# Mutations in a minibinder against ribulose-phosphate 3-epimerase

The binder covered a mostly helical surface of ribulose-phosphate 3-epimerase from Eubacteriales, where proline, alanine, valine and leucine side chains lay among glutamines and charged residues.

Target sequence: MTKIAASILSADFANLQRDCTRLMDEGVDVLHFDVMDGHFVPNISYGAPVLRSLHAALPDVFYDVHLMISDPARYAADFARAGAGLITFHLEAVPDTVEEVVAAIRATGCQVGLSIRPGTPVEAVYPYLGVVDLILVMSVEPGFGGQKFLPAAVQRLAALDAERRRRGCTTLLEVDGGINAETGPLCVQAGADWLVAGNSLFGAKDPAAVVRALHGLA

Starting sequence of the 69-residue binder: NPPKTSSQGTAEFLRLFSKIEKAPDDGDMDEFRRAQAEFLRWARENGFEPKLVAELAAYLDRRLARMSQ

The predicted pose of the binder on its target:
């Protein structure tokens, strides 16, 4: 069944508990916590202190931490202690030390995700199918919310789905960027297991209808 | 069967999808339909699951309907 992860980058940061509670009550499955350091991406978002406060307020939520940072191994334990259930890092941040970062995240007890930017060939993550718990395909460039969905993500998901089936592994596929009631179905049919949506959920007049649309395609 | 390499598949997807995106510039709905047909044929021949092809077709039909208003 398709999981919906709400990207809190689109929430009102002064009212995270309110905004996240609303979406969890409407049937969102996961909170996607976007961490940006101003080096890997040209923006700074938030860090472990914010996650700690949110987790204390909403302890039963699964936290999908997305590290868009240059040194994920250094900070993985901080996010695990703050309440992360899964920690995803970018291949492009650590192209020569992916296995070391995987091991560092595993050591915390969290599930491990590996992400790629739109310009990174999907073949680059094939060695990690069956090694990590999740592959995150970015369908926009990381670093900002509200960007337009890049349609090539559909083919990239389909290629990853075919490859994981060929290998007989169960690595999850997640997609993030421009996900809404139109692009979500494309991604699900291409093999996405988790859909990350931001403004299409937090900015919706009727978020329950969006949640139903994204879930009913699974 | 999937494309022989993912990079080849991504490049061909982008080439074909670009034709669809450019068709409205001429106001030629026949060119949009020809580009759509070429793309969907490619998808079927290159290992896209039938449900994905159907969803792509529906997505492109909705775009065409908006353009013809």

All structures and outcomes here came from computed predictions of the interface, not from measurements.

At the start, binder helix 1 lay against target E123, P151, A152 and Q155, and the binder's loop residues F48 and E49 reached target Q155 and R165. Binder helix 3 covered target V154, P185, L186, Q189 and A190 and formed salt bridges with E182. Each variant was built on, and compared with, the best design up to that point, called the parent sequence. Only improvements were carried forward, and all mutations were in the binder.

## E to L at position 55

Binder E55, in helix 3, rested against target P185, L186 and Q189. With leucine engineered in its place, the target was predicted to find the binder a tighter partner, and the variant became the parent sequence.

L55 still touched P185 and Q189, and a hydrocarbon side chain probably suited the proline ring better than a carboxylate did. Elsewhere, binder S6 gained a backbone hydrogen bond to target Q155, T10 met target R156, and K51 met target Q189, while E49 lost its salt bridge to target R165.

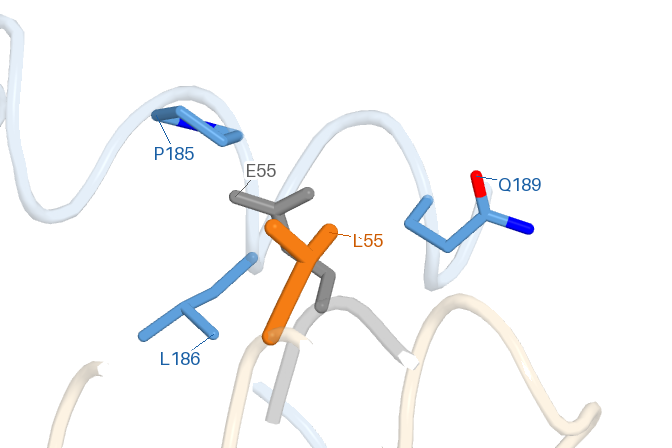
E to L at position 55 beside target P185, L186 and Q189, with the old side chain gray, the new one orange and target residues blue. Each close-up shows one of several predicted models, with close polar atoms joined by dashes; a bond that most other predictions lack is treated as absent in the text.

## K to I at position 51

Binder K51, in helix 3, lay against target Q189. With isoleucine there, the binder was expected to bind much less tightly.

The variant could not be placed reliably on the target, so it offered no contacts to interpret. The loss of lysine's reach or of its positive charge may have been responsible.

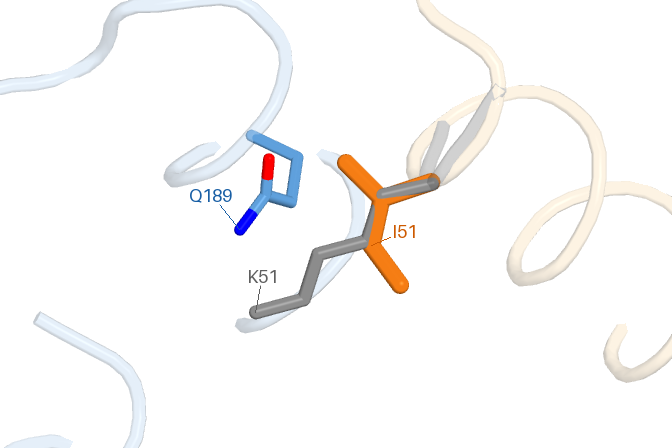
K to I at position 51, with target Q189.

## L to F at position 14 and L to E at position 55

Binder L14, in helix 1, touched target A152, and binder L55 touched target P185 and Q189. The computed verdict on phenylalanine at 14 together with glutamate at 55 was greatly reduced binding.

No dependable bound arrangement emerged. Restoring glutamate undid a favorable mutation and plausibly contributed, but the effect of the larger ring at position 14 was not isolated.

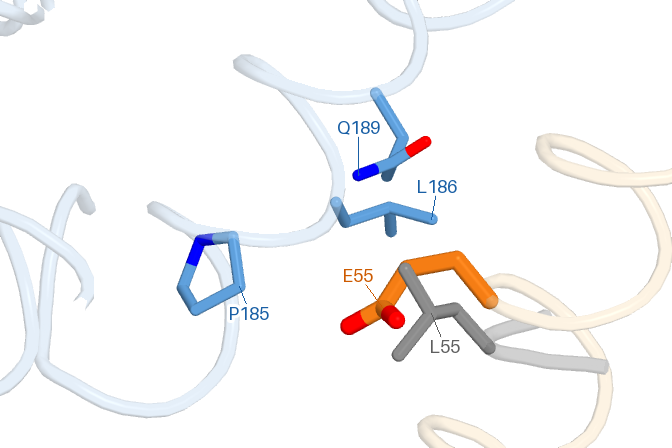
L to E at position 55, with target P185, L186 and Q189.

## F to L at position 13 and K to H at position 51

Binder F13, in helix 1, spanned target P151, A152 and Q155, while binder K51 met target Q189. With leucine and histidine in their respective places, the target was predicted to find the binder a far looser partner.

The binder's position on the target became uncertain. The mutations altered both contacting helices at once, and this variant alone could not apportion the loss between them.

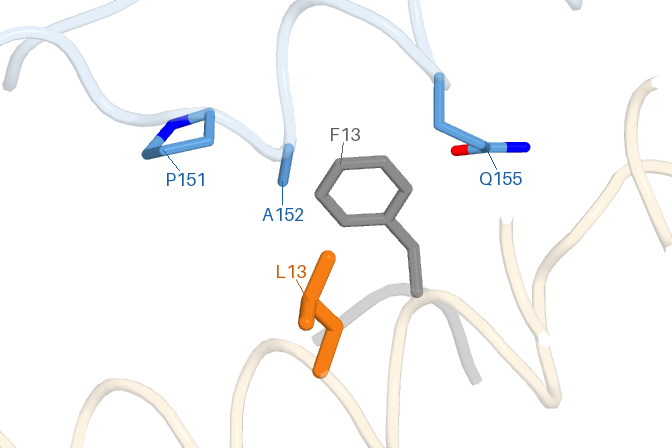
F to L at position 13, with the variant laid onto the parent's pose beside target P151, A152 and Q155.

## K to H at position 51

Histidine next replaced binder K51, the neighbor of target Q189, with F13 left intact. The binder was expected to bind far less tightly.

Again the model settled on no trustworthy complex. This mutation was therefore enough to produce a large predicted loss by itself. Histidine is shorter than lysine and mostly neutral, so it may have lacked the same features as isoleucine.

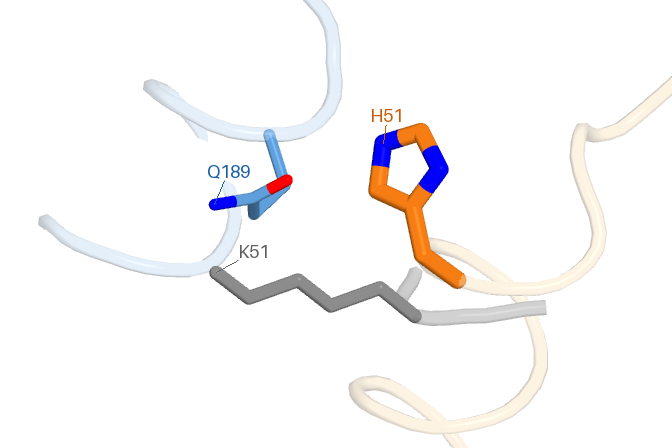
K to H at position 51, with target Q189.

## S to A at position 6

Binder S6, at the start of helix 1, made a backbone hydrogen bond to target Q155. The computed verdict on alanine was greatly improved binding, and A6 joined L55 in the parent sequence.

A6 kept that bond, added a backbone hydrogen bond to target E123, and nestled against that residue. Backbone bonds need no side-chain hydroxyl. A small, helix-favoring methyl group may have let this end of the helix sit close without the cost of stripping water from a polar group.

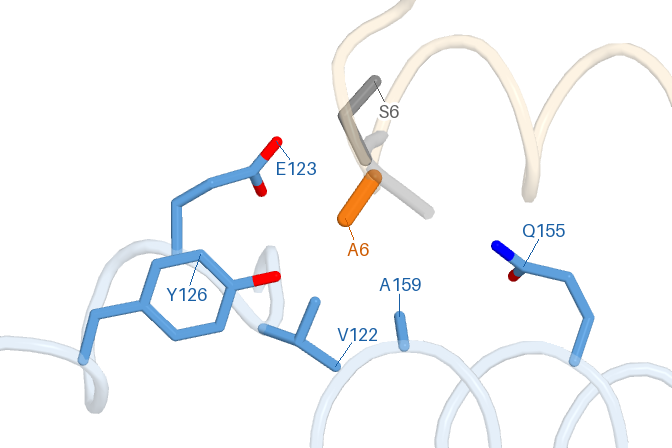
S to A at position 6, with target V122, E123, Y126, Q155 and A159.

## K to E at position 51

Glutamate reversed the charge of binder K51, which still lay against target Q189. The target was predicted to find this variant a much looser partner.

E51 also touched Q189, so the contacts did not explain the loss. Isoleucine, histidine and glutamate all lack lysine's long, positively charged arm, which suggested that its charge or length mattered more than simply touching Q189.

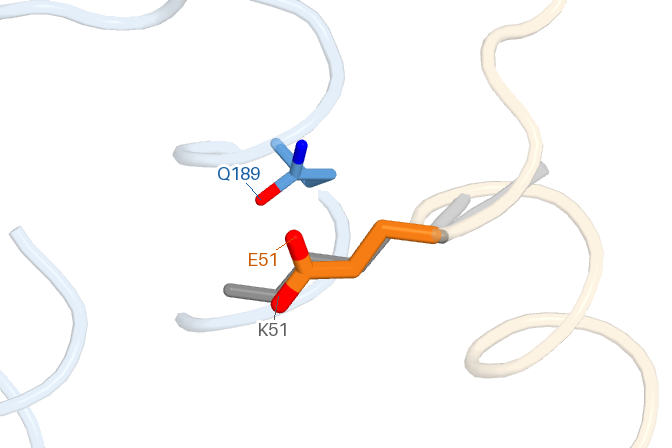
K to E at position 51, with target Q189.

## G to L at position 9 and P to E at position 24

In binder helix 1, G9 only grazed target Q155, and P24 had no persistent contact with the target. With leucine at 9 and glutamate at 24, the binder was expected to bind much more tightly. Both mutations entered the parent sequence.

L9 leaned on Q155, whereas E24 still made no lasting contact. Binder Y59 picked up target T183, and L52 lost contact with target L186. Leucine probably filled space that glycine had left open. Replacing glycine and proline, both poor helix formers, may also have steadied the helix. Neither mutation could be credited alone.

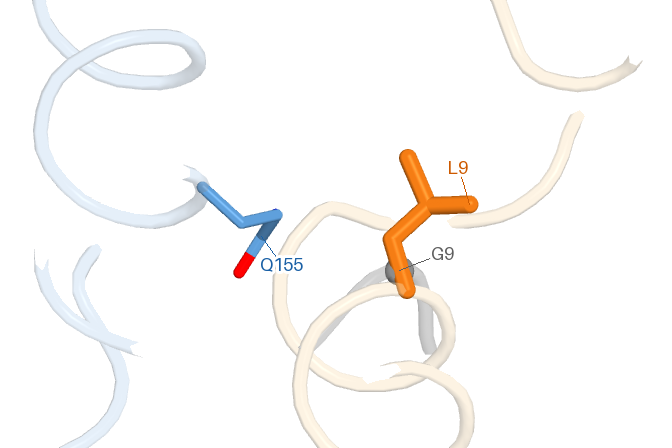
G to L at position 9, with target Q155.

## A to N at position 6 and L to S at position 9

Binder A6 made backbone hydrogen bonds to target E123 and Q155, and binder L9 rested on Q155. The computed verdict on asparagine at 6 with serine at 9 was sharply reduced binding.

N6 kept the bond to E123, touched target V122 and A159, and hydrogen-bonded to target Y126, but it lost the bond to Q155. S9 scarcely reached Q155, and binder T10 parted from target R156. The new contacts apparently did not make up for the weaker hold around Q155, though either mutation could have dominated.

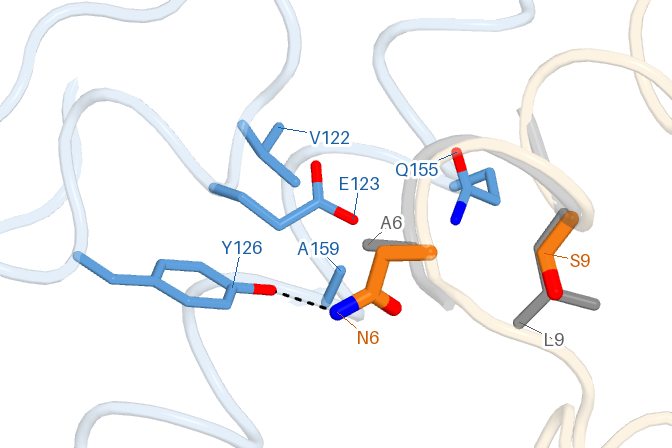
A to N at position 6 and L to S at position 9, with target V122, E123, Y126, Q155 and A159.

## T to R at position 5

Binder T5, in the loop before helix 1, just brushed target E123. With arginine there, the target was predicted to find the binder an essentially unchanged partner, and the parent sequence kept threonine.

R5 also only brushed E123, forming no salt bridge despite the opposite charges. Binder S7 gained contact with target P121, and L52 lost target A190. Position 5 was probably too peripheral for the added charge to help.

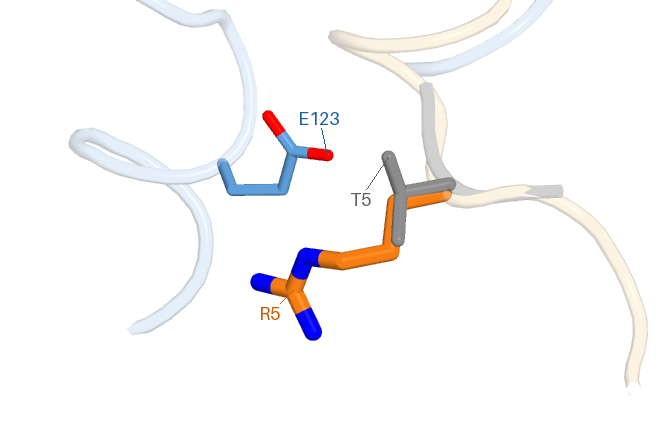
T to R at position 5, with target E123.

## F to Y at position 13

Tyrosine added a hydroxyl to binder F13, whose ring covered target P151, A152 and Q155. The binder was expected to bind much less tightly.

Y13 kept those contacts and hydrogen-bonded to the backbone of P151, but binder A6 lost its backbone bond to Q155. Accommodating the hydroxyl may have shifted helix 1, or cost more in lost hydration than the new bond repaid.

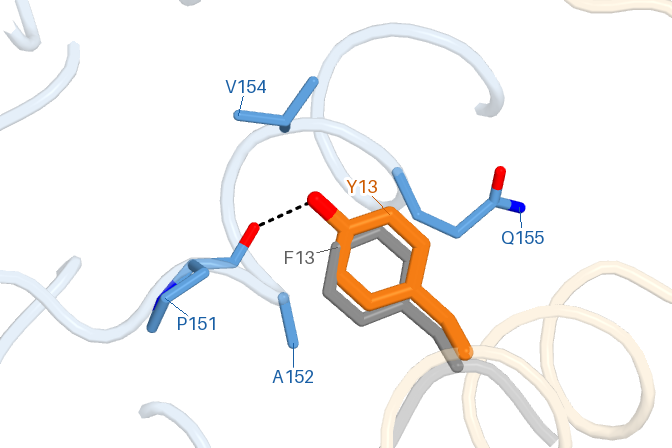
F to Y at position 13, with target P151, A152, V154 and Q155.

## L to T at position 9 and T to W at position 10

Binder L9 lay on target Q155, while binder T10 made backbone and side-chain hydrogen bonds to Q155 and touched target R156. The computed verdict on threonine at 9 with tryptophan at 10 was roughly unchanged binding, and neither was kept.

T9 still touched Q155. W10 gave up the hydrogen bonds and spread over target G119, T120, P121 and R156, while binder Y59 lost target T183. The broad indole surface may have offset those losses, although the mutations were not tested separately.

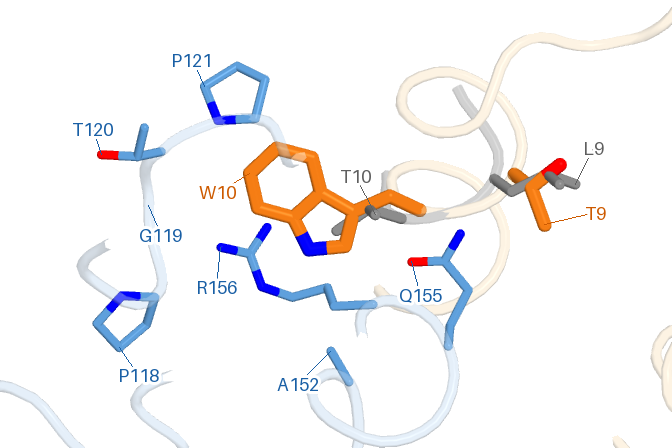
L to T at position 9 and T to W at position 10, with target residues including G119, T120, P121, Q155 and R156.

## T to D at position 10 and F to Y at position 48

Binder T10 hydrogen-bonded to target Q155 and touched R156, and the binder's loop residue F48 rested against Q155. With aspartate at 10 and tyrosine at 48, the target was predicted to find the binder much the same partner, so the parent sequence stood.

D10 traded the Q155 bonds for a salt bridge with R156, while Y48 kept its contact with Q155 and added a hydrogen bond. Binder R62 gained packing against target E182, but A6 lost its bond to Q155 and L52 lost target A190. Gains and losses appeared to cancel.

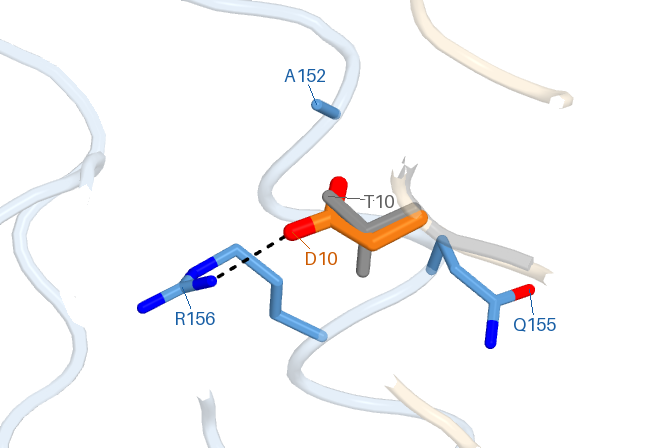
T to D at position 10, with target A152, Q155 and R156.

## A to L at position 6

Binder A6 held target E123 and Q155 through backbone hydrogen bonds. With leucine there, the binder was expected to bind less tightly.

L6 touched target E123, Y126 and A159, but the backbone bonds were gone. Binder S7 also lost its hydrogen bonds to E123, and L9 came off Q155. The bulkier side chain probably propped the start of the helix away from the surface.

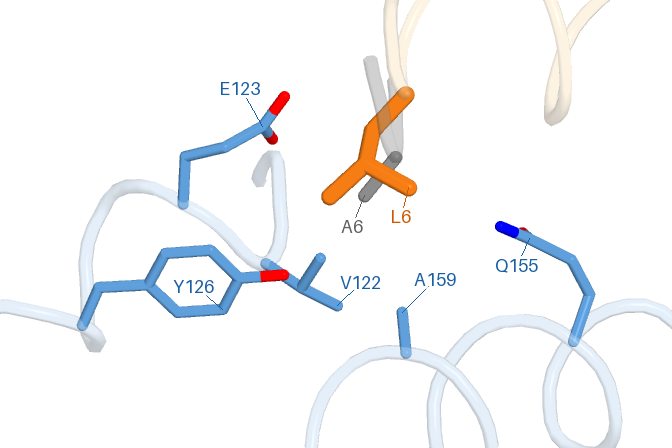
A to L at position 6, with target V122, E123, Y126, Q155 and A159.

## F to H at position 48

The ring of binder F48 lay against target Q155. The computed verdict on histidine was about unchanged binding, and phenylalanine stayed.

H48 hydrogen-bonded to Q155, while binder A6 lost its backbone bond and T10 its side-chain bond to that residue. The polar ring seemed to rearrange the bonding around Q155 without strengthening it.

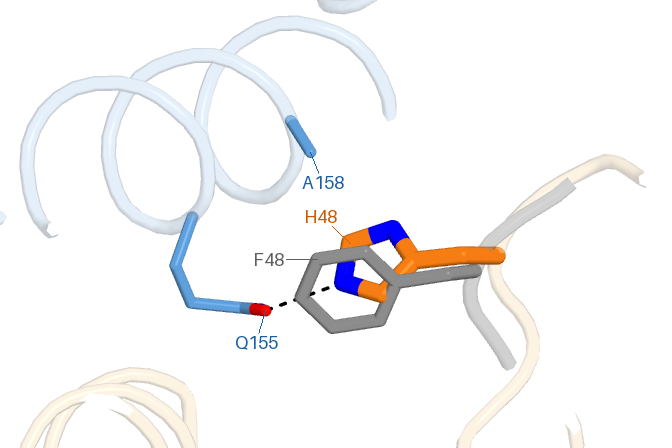
F to H at position 48, with target Q155 and A158.

## Y to E at position 59

Binder Y59, in helix 3, covered target T183 and L186. With glutamate engineered there, the target was predicted to find the binder a far looser partner.

E59 lost both contacts and placed its negative charge near target E182. Lost aromatic packing and charge repulsion probably both contributed.

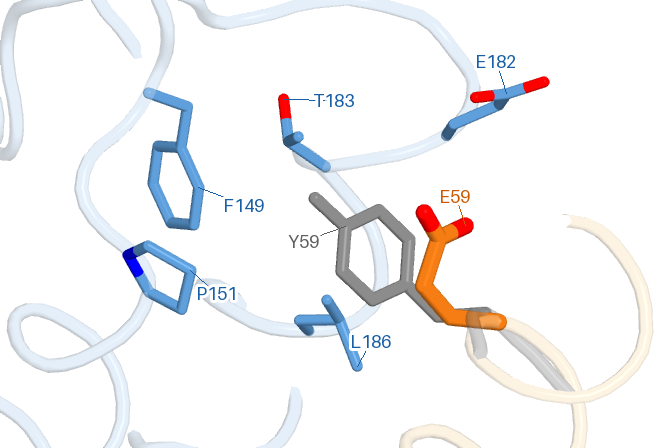
Y to E at position 59, with target F149, P151, E182, T183 and L186.

## R to Q at position 62

Binder R62, farther along helix 3, formed a salt bridge with target E182. With glutamine, the binder was expected to bind about as tightly, and the parent sequence retained arginine.

Q62 stayed against E182 without the charge pairing. The bridge may have been dispensable because binder R66 also paired with E182.

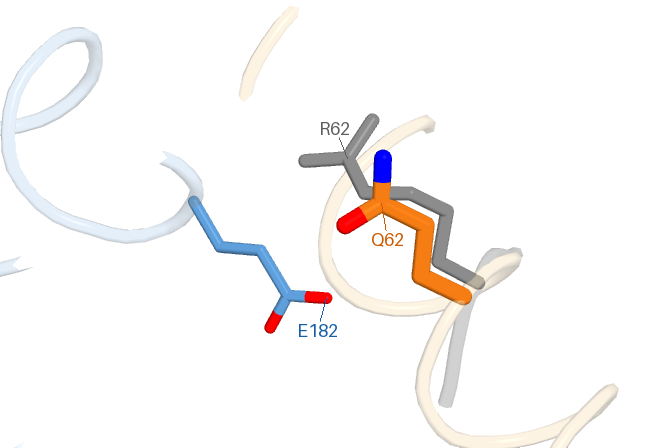
R to Q at position 62, with target E182.

## F to V at position 13

Binder F13 lay across target P151, A152 and Q155. The computed verdict on valine was reduced binding.

V13 reached A152 and Q155 but not P151, and binder L52 lost target A190. Valine was probably too short to cover the patch. Taken with the tyrosine result, this suggested that the site favored a side chain both large and fully nonpolar.

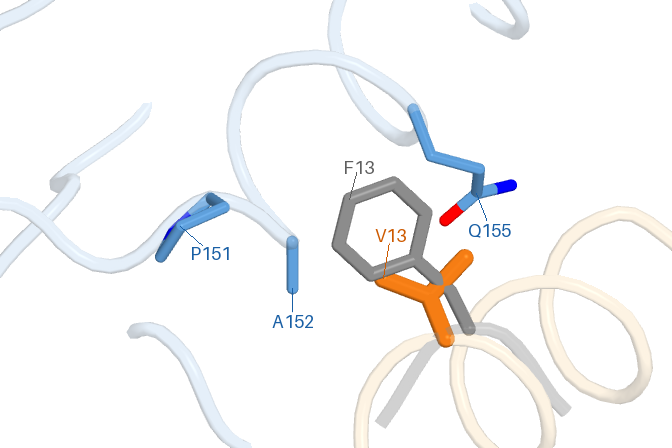
F to V at position 13, with target P151, A152 and Q155.

## Final design

The best design was the parent sequence carrying S to A at position 6, G to L at position 9, P to E at position 24 and E to L at position 55. It was predicted to bind far more tightly than the start, and its interface was modelled with confidence.

Final sequence: NPPKTASQLTAEFLRLFSKIEKAEDDGDMDEFRRAQAEFLRWARENGFEPKLVALLAAYLDRRLARMSQ

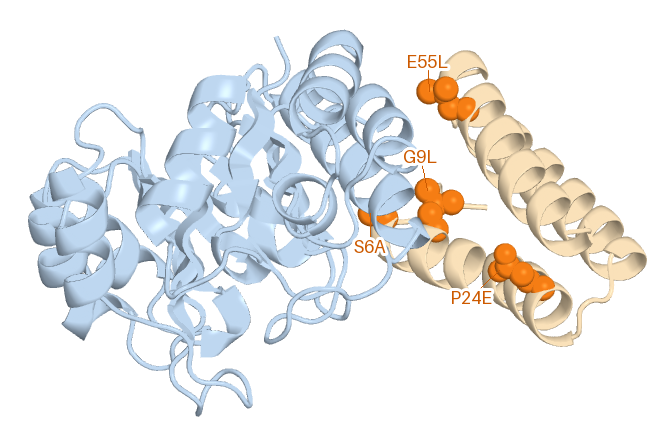
The whole final complex, with the target pale blue, the binder pale orange and side chains that differ from the start as orange spheres.

## What the predictions favored against this target

The predictions favored a binder that surrounded target Q155 and covered the neighboring P151 and A152. In helix 1, this meant small, nonpolar alanine at position 6, with backbone hydrogen bonds to target E123 and Q155, and phenylalanine at 13. Contact with Q155 from position 9 accompanied the better results, though that position was never varied alone. Positions 5, 10 and 48 accepted other side chains without clear gain, position 10 only in paired mutations.

In helix 3, the predictions favored lysine at 51 and leucine at 55 beside target Q189, and tyrosine at 59 over target T183 and L186. Arginine at 62 was replaceable by glutamine. Binder S7, L14, F17, L52, L56 and R66 also lined the interface, but their individual roles went untested.

The changes to avoid, on these predictions, were serine or added bulk at position 6, a hydroxyl or a short side chain at 13, loss of lysine at 51, and glutamate at 51, 55 or 59. New hydrogen bonds and salt bridges brought no predicted gain when existing bonds to target Q155 were lost in exchange.